Side-chain swaps in a nanobody against a bacterial nucleotidyl transferase domain protein

The target is a bacterial polymerase nucleotidyl transferase domain-containing protein.

Target sequence: MTTISPKVEVSRDEIAAFCQRWQITEFALFGSILRDDFRPDSDVDVLVSFAPEAKWSLWDIIKMKEELKTKFSREVDFVEKECLRNPFRRYEILSTKQVIYAAQ

Starting nanobody, numbered sequentially along the chain: QVQLVQSGGGLVQAGGSLRLSCAASVRLSSIRVNGWYRQAPGKQRELVADILGPVIVIYADSGKGRFTISRDNAKNTVYLQMNRLKPEDTAVYYCHAQLAPRGSEDAWGQGTQVTVSS

Here is the predicted structure of the unmutated complex.
Amino acid sequence: MTTISPKVEVSRDEIAAFCQRWQITEFALFGSILRDDFRPDSDVDVLVSFAPEAKWSLWDIIKMKEELKTKFSREVDFVEKECLRNPFRRYEILSTKQVIYAAQ
Amino acid sequence: QVQLVQSGGGLVQAGGSLRLSCAASVRLSSIRVNGWYRQAPGKQRELVADILGPVIVIYADSGKGRFTISRDNAKNTVYLQMNRLKPEDTAVYYCHAQLAPRGSEDAWGQGTQVTVSS
């Protein structure tokens, strides 16, 4: 039995441009995309921090998810770092994330 | 204590190819991120390509279509195949790895010079 692991190729430059347009200061991946249990139909878990002055509506978040869906070729779960309230979940995510873009 | 030992590199004419290799002192399954960066004289170190986990590659557009990153877990080695090299690719290339999340530290290879002559 042959196990097939899909390859997902993402441009760092496109992610950086996306972050600059949406005032994102840190962009990271977490969850199953970083582990062996990722499936071809799995969503991509994304953690972002916005600049303090950013004021995005729910519709803006939907636009962001649609742009990312194109870049990752699959659905994206978009999580805002400052909205993580549970300290144990927050710690687990922050200790397992992989940062792709950080301002400055 | 992770050590990354690089091989490959050297002088090649424009249009040529090189394959860089980077052997790790620990199993690659213990490494969350590994890949390649480069630094040209007077420039900052920049990403070439990283493998994040088992399925995702993050790449810089500068090598798009010309560079391919791969790894061989049995040999604990990550490779960068560079085709259609240009003088602009001249730089010191560094292998990079990041270990398990807790207490993890970045490890860097010693660097290898790639020089592409016109």

All structures and binding effects described here come from computation, and none from measurement.

The first mutant carries L52R, and its predicted affinity falls far below that of the starting design, which serves as the reference. In the nanobody's CDR2, Leu52 lightly brushes target Leu29, Ile33, Leu34 and Ile100. With arginine there, no reliable binding pose emerges, probably because a long, charged side chain suits this nonpolar patch poorly.

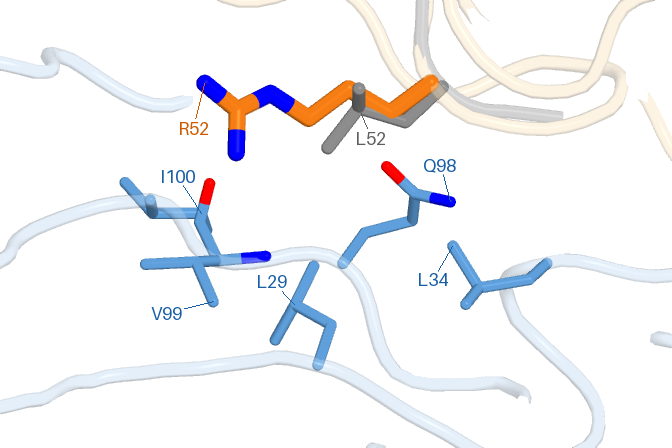
L52R overlaid on the reference pose near target Leu29, Leu34 and Ile100, with the old side chain gray, the new one orange and target residues blue. These views use one predicted model apiece and draw its polar contacts as dashes; some don't hold up in repeat predictions, and the text doesn't count them.

Combining L52P, V55I and I56Y also lowers predicted affinity sharply. In the reference, nanobody Val55 forms a backbone hydrogen bond with target Val8 and rests against Ile33 and Phe38, while nanobody Ile56 lies among target Val8, Val10, Ile33 and Phe72. The mutant cannot be placed with confidence. Proline may distort CDR2 and tyrosine may overfill its site, but the effects cannot be separated.

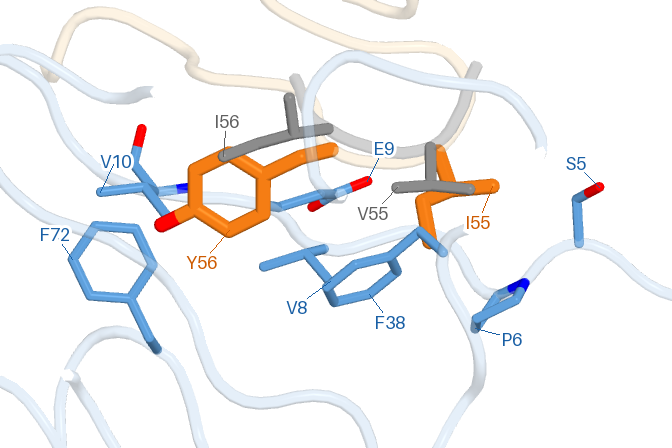
V55I and I56Y overlaid on the reference pose, with target Val8, Val10, Phe38 and Phe72.

With G53V alone, predicted affinity drops steeply. Gly53 of CDR2 only grazes target Leu34, and the valine mutant has no dependable pose. The loop may need a backbone conformation that glycine adopts easily, or it may lack room for a branched side chain.

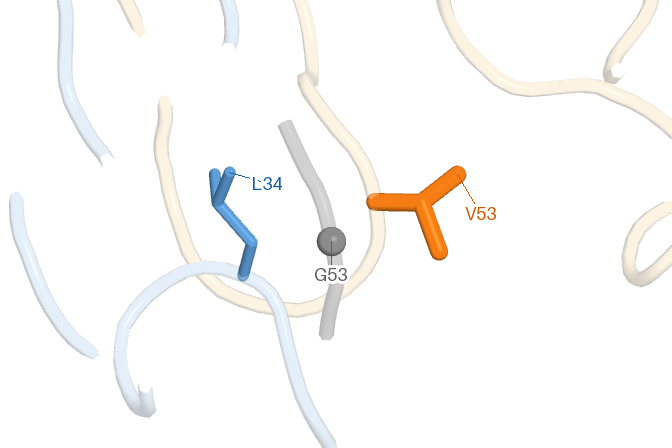
G53V beside target Leu34.

The swaps L52K, Y59R and P101Q together bring a large fall in predicted affinity. Nanobody Tyr59 lies along target Glu9, Val10 and Ser11 and pairs its backbone with Val10 and Arg12, whereas Pro101 of CDR3 hardly reaches target Thr96. The new contacts are too uncertain to read. A positive charge at position 52 is a plausible cause, given L52R, although the other swaps may contribute.

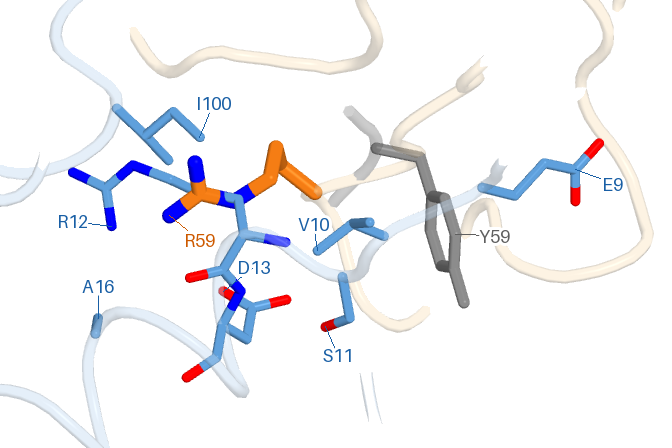
Y59R superimposed on the reference pose, alongside target Glu9, Val10, Ser11 and Arg12.

Pairing P54L with R102Y leaves predicted affinity essentially unchanged, and the starting design remains the reference. Nanobody Pro54 leans on target Arg35, and leucine meets Asp36 instead. In CDR3, Arg102 skims target Ser95, while tyrosine skims both Tyr91 and Ser95. These look like exchanges of peripheral contacts with little net value.

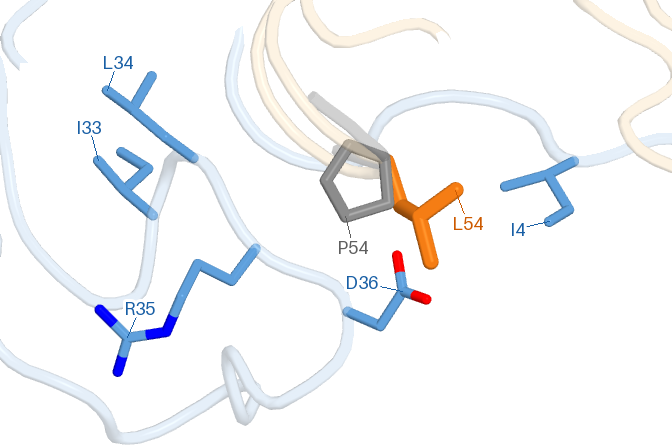
P54L near target Leu34, Arg35 and Asp36.

For the mutant with G53V, P54R and I56D, predicted affinity falls a long way. No trustworthy pose is available, and G53V was already damaging on its own. In addition, nanobody Arg54 would sit near the like charge of target Arg35, and Asp56 would bring a carboxylate into the hydrophobic site around target Val8 and Ile33.

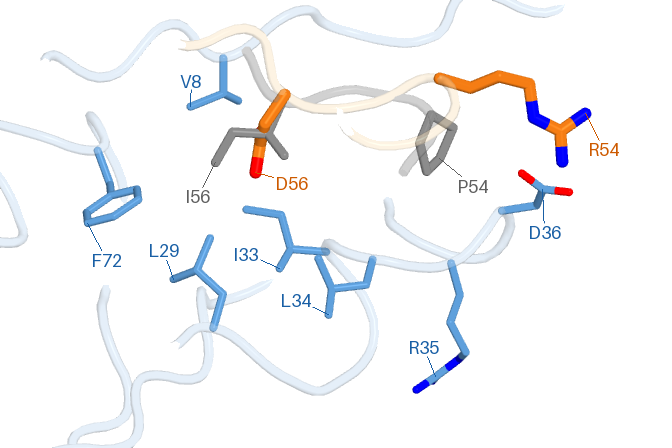
P54R and I56D overlaid on the reference pose, with target Val8, Ile33, Arg35 and Asp36.

V55A with I56G reduces predicted affinity greatly. These swaps remove most of the side-chain surface that the two nanobody residues press against target Val8, Val10, Ile33, Phe38 and Phe72, and the binding mode becomes uncertain. Backbone hydrogen bonds remain chemically possible, which suggests that they need support from hydrophobic packing or from a strand stiffer than glycine allows.

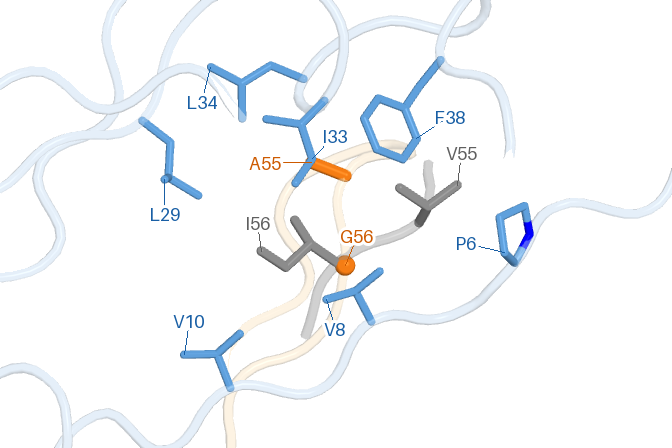
V55A and I56G laid onto the reference pose among target Val8, Val10, Ile33 and Phe38.

The single swap P54M lowers predicted affinity. Like leucine, methionine trades contact with target Arg35 for Asp36, and elsewhere nanobody Arg32 gains a hydrogen bond to the backbone of target Lys97. These contacts do not explain the decline. Methionine's flexibility could be a cost, but leucine was tested alongside R102Y, so the comparison is imperfect.

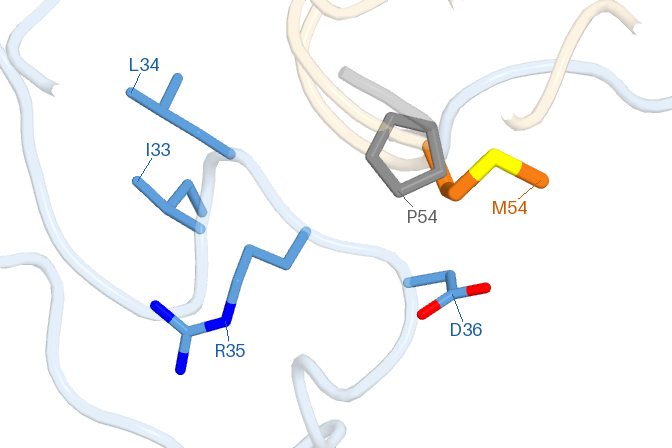
P54M next to target Ile33, Leu34, Arg35 and Asp36.

When P54L is combined with I56V, predicted affinity falls steeply, and the complex cannot be modelled reliably. Because P54L was tolerated with R102Y, suspicion rests on I56V, though that swap is not isolated. Valine is one carbon smaller than isoleucine and may underfill the space between target Val8, Val10 and Ile33.

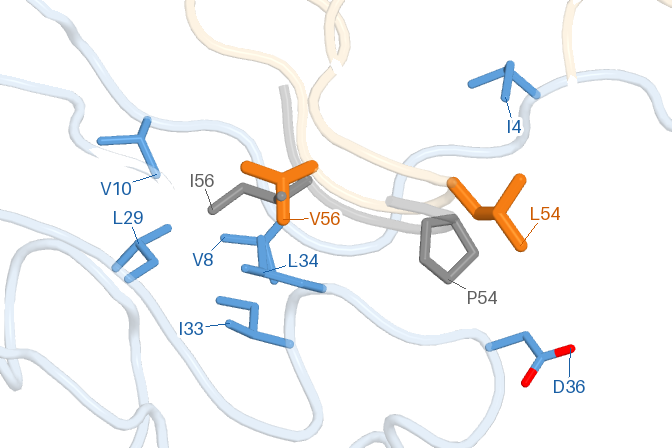
I56V and P54L with target Val8, Val10, Ile33 and Asp36.

Introducing A100R in CDR3 raises predicted affinity, and this mutant becomes the reference. Neither alanine nor arginine holds a steady contact with the target, and nanobody Ile56 loses its packing against target Phe72, so the contacts offer no explanation for the gain. An indirect effect on the loop is possible.

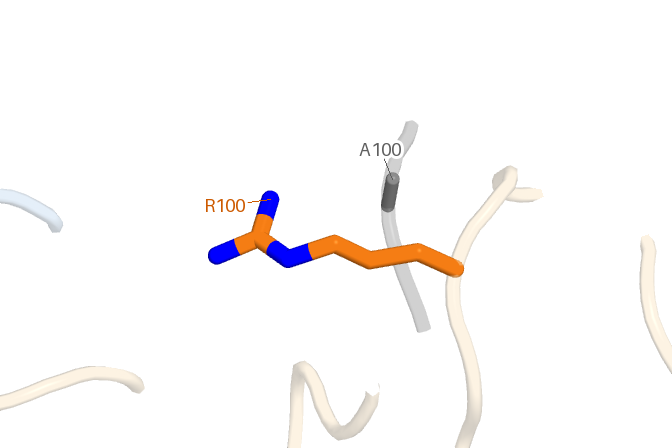
A100R, with no target residue close enough to be drawn.

On this background, I58P causes a large drop in predicted affinity. Nanobody Ile58 sits against target Arg12 and Ile100, between residues whose backbones pair with the target strand. The proline mutant finds no convincing pose, probably because its ring distorts the nanobody strand while offering less surface for packing.

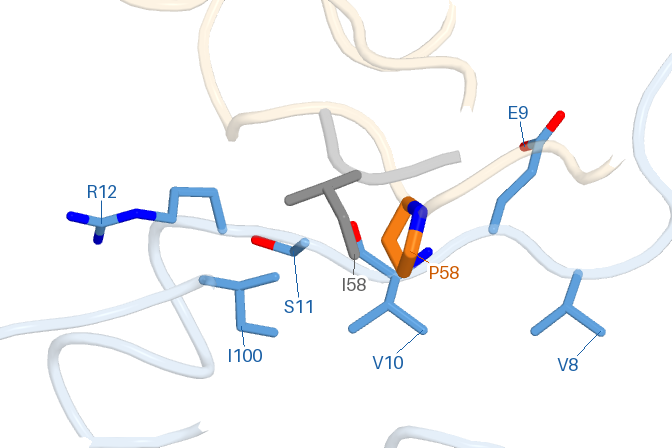
I58P overlaid on the reference pose near target Val10, Arg12 and Ile100.

With V55L, predicted affinity falls. Both residues make backbone hydrogen bonds to target Lys7 and Val8 and touch Phe38, but leucine packs against Lys7 in place of Val8 and Ile33. Elsewhere, nanobody Leu52 and Val57 gain contacts with target Leu34 and Glu9, respectively, while nanobody Pro54, Asp61 and Asn73 draw away from target Asp36, Glu14 and Ile4. The compact valine appears to fit the hydrophobic surface more closely.

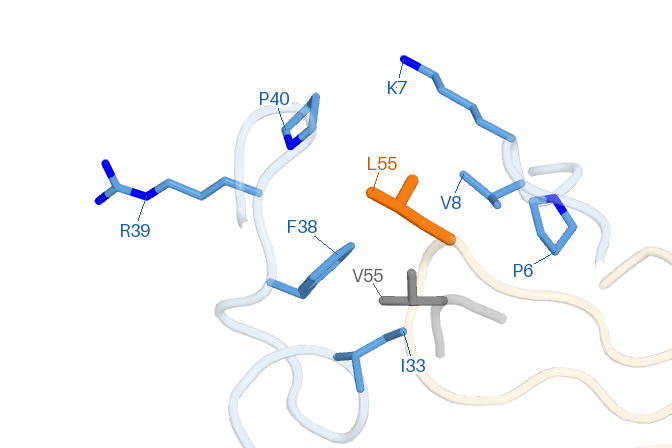
V55L among target Lys7, Val8, Ile33 and Phe38.

The CDR1 swap R32K decreases predicted affinity. In the current reference, nanobody Arg32 hydrogen-bonds to target Gln98, whereas lysine makes only glancing contact with Lys97 and Gln98. Nanobody Asn73 also loses its contact with target Ile4. Since the charge is preserved, arginine's reach and hydrogen-bonding geometry are probably what matter.

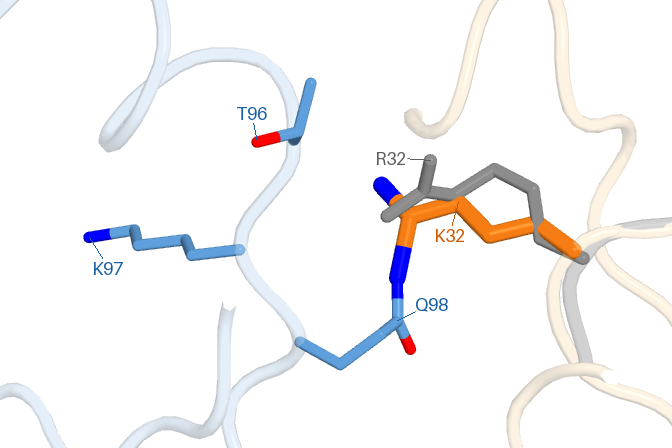
R32K beside target Thr96, Lys97 and Gln98.

For L52I together with I56L, predicted affinity rises, and both swaps join A100R in the reference. Nanobody residue 52 packs against target Gln98 before and after, residue 56 keeps target Val8 and Ile33, and nanobody Asn73 parts from target Ile4. With no new partners, the contacts leave the gain unexplained. Shifting a methyl branch may refine the fit while preserving size and hydrophobicity, but neither swap can be credited alone.

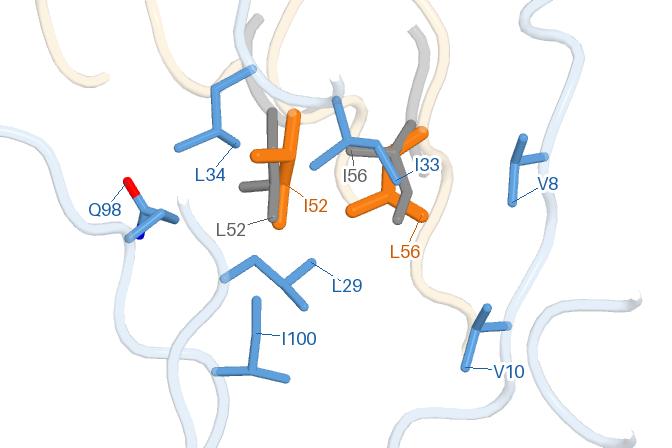
I56L and L52I with target Val8, Ile33, Leu34 and Gln98.

A mutant bearing I52V and R100K has about the same predicted affinity as the reference and is not carried forward. Nanobody Val52 retains the contact with target Gln98, Lys100 loses arginine's faint touch on target Leu34, and the nanobody's own Gln98 gains a hydrogen bond to target Gln98. Both conservative swaps seem tolerated, unless their effects cancel.

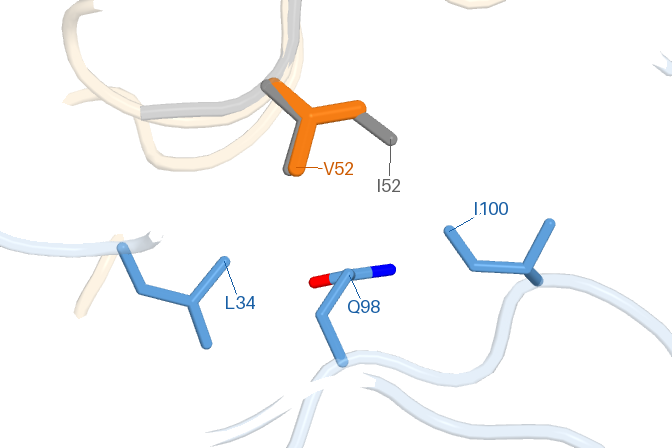
I52V near target Leu34, Gln98 and Ile100.

Together, I58L, Y59F and D106T increase predicted affinity, and all three pass into the reference. Nanobody Leu58 meets target Val10, Arg12 and Ile100, as isoleucine did. Phe59 preserves the backbone bonds to target Val10 and Arg12 and extends its packing from Glu9 to Val10 and Ser11. Neither Asp106 nor Thr106 in CDR3 has a lasting target contact. Elsewhere, nanobody Leu56 picks up target Val10, and nanobody Arg102 loses a hydrogen bond to the backbone of target Ser95. Closer packing around target Val10 may underlie the gain, although each swap's share is unknown.

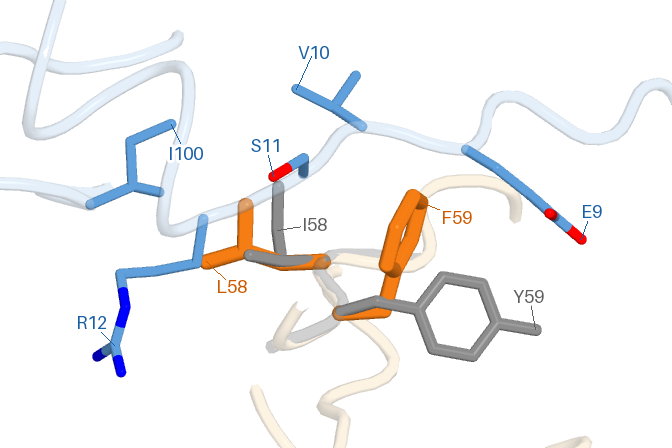
Y59F and I58L along target Glu9, Val10, Ser11, Arg12 and Ile100.

Adding V55L and L56R sends predicted affinity sharply down, so the reference stands. In that design, nanobody Val55 contacts target Pro6 and Phe38, and Leu56 nestles against target Val8, Val10 and Ile33. The mutant has no well-defined pose. V55L was unfavorable on an earlier background, and arginine probably adds the cost of placing a charge in a hydrophobic site.

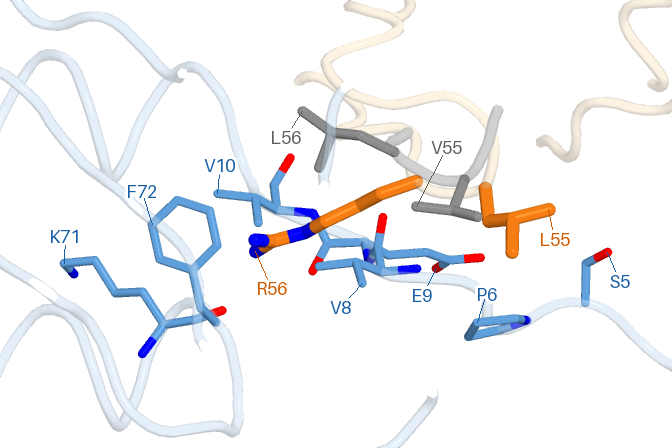
L56R and V55L overlaid on the reference pose, with target Pro6, Val8, Val10 and Phe72.

The best design overall carries L52I, I56L, I58L, Y59F, A100R and D106T. Its predicted affinity is far above that of the starting nanobody, and its interface is modelled with confidence.

Final sequence: QVQLVQSGGGLVQAGGSLRLSCAASVRLSSIRVNGWYRQAPGKQRELVADIIGPVLVLFADSGKGRFTISRDNAKNTVYLQMNRLKPEDTAVYYCHAQLRPRGSETAWGQGTQVTVSS

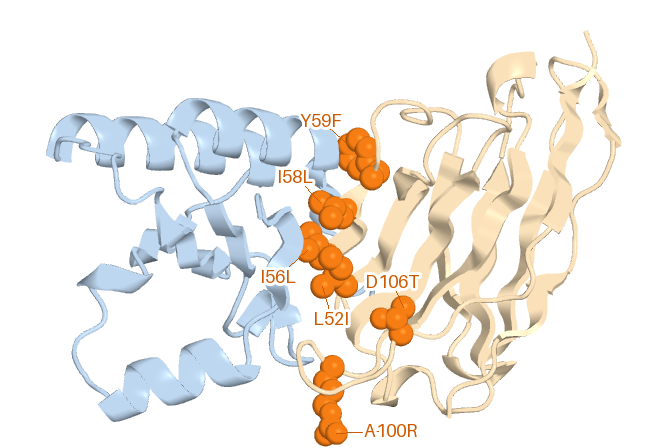
The whole final complex, with the target pale blue, the nanobody pale orange and the side chains that differ from the start as orange spheres.

The predictions favor a binder whose CDR2 pairs with the target strand, with the backbones of Val55, Val57 and Phe59 hydrogen-bonding to target Val8, Val10 and Arg12. The supporting side chains are best kept nonpolar and closely sized: a medium aliphatic residue at 52, valine at 55 against target Pro6 and Phe38, leucine at 56 against target Val8, Val10 and Ile33, leucine at 58 toward target Ile100, and phenylalanine at 59 along the strand. They also favor keeping nanobody Gly53 and Pro54 in the loop, and Arg32 for its hydrogen bond to target Gln98. Nanobody Val33, Leu47 and Asp61 add contacts but are untested, and the preference for arginine over alanine at nanobody position 100 has no clear structural explanation.

The swaps to avoid on direct evidence are arginine at 52, valine at 53 and proline at 58, with smaller predicted penalties for lysine at 32, methionine at 54 and leucine at 55. Charged, aromatic or smaller residues at 56 also appear unfavorable, although each was tested only alongside other swaps.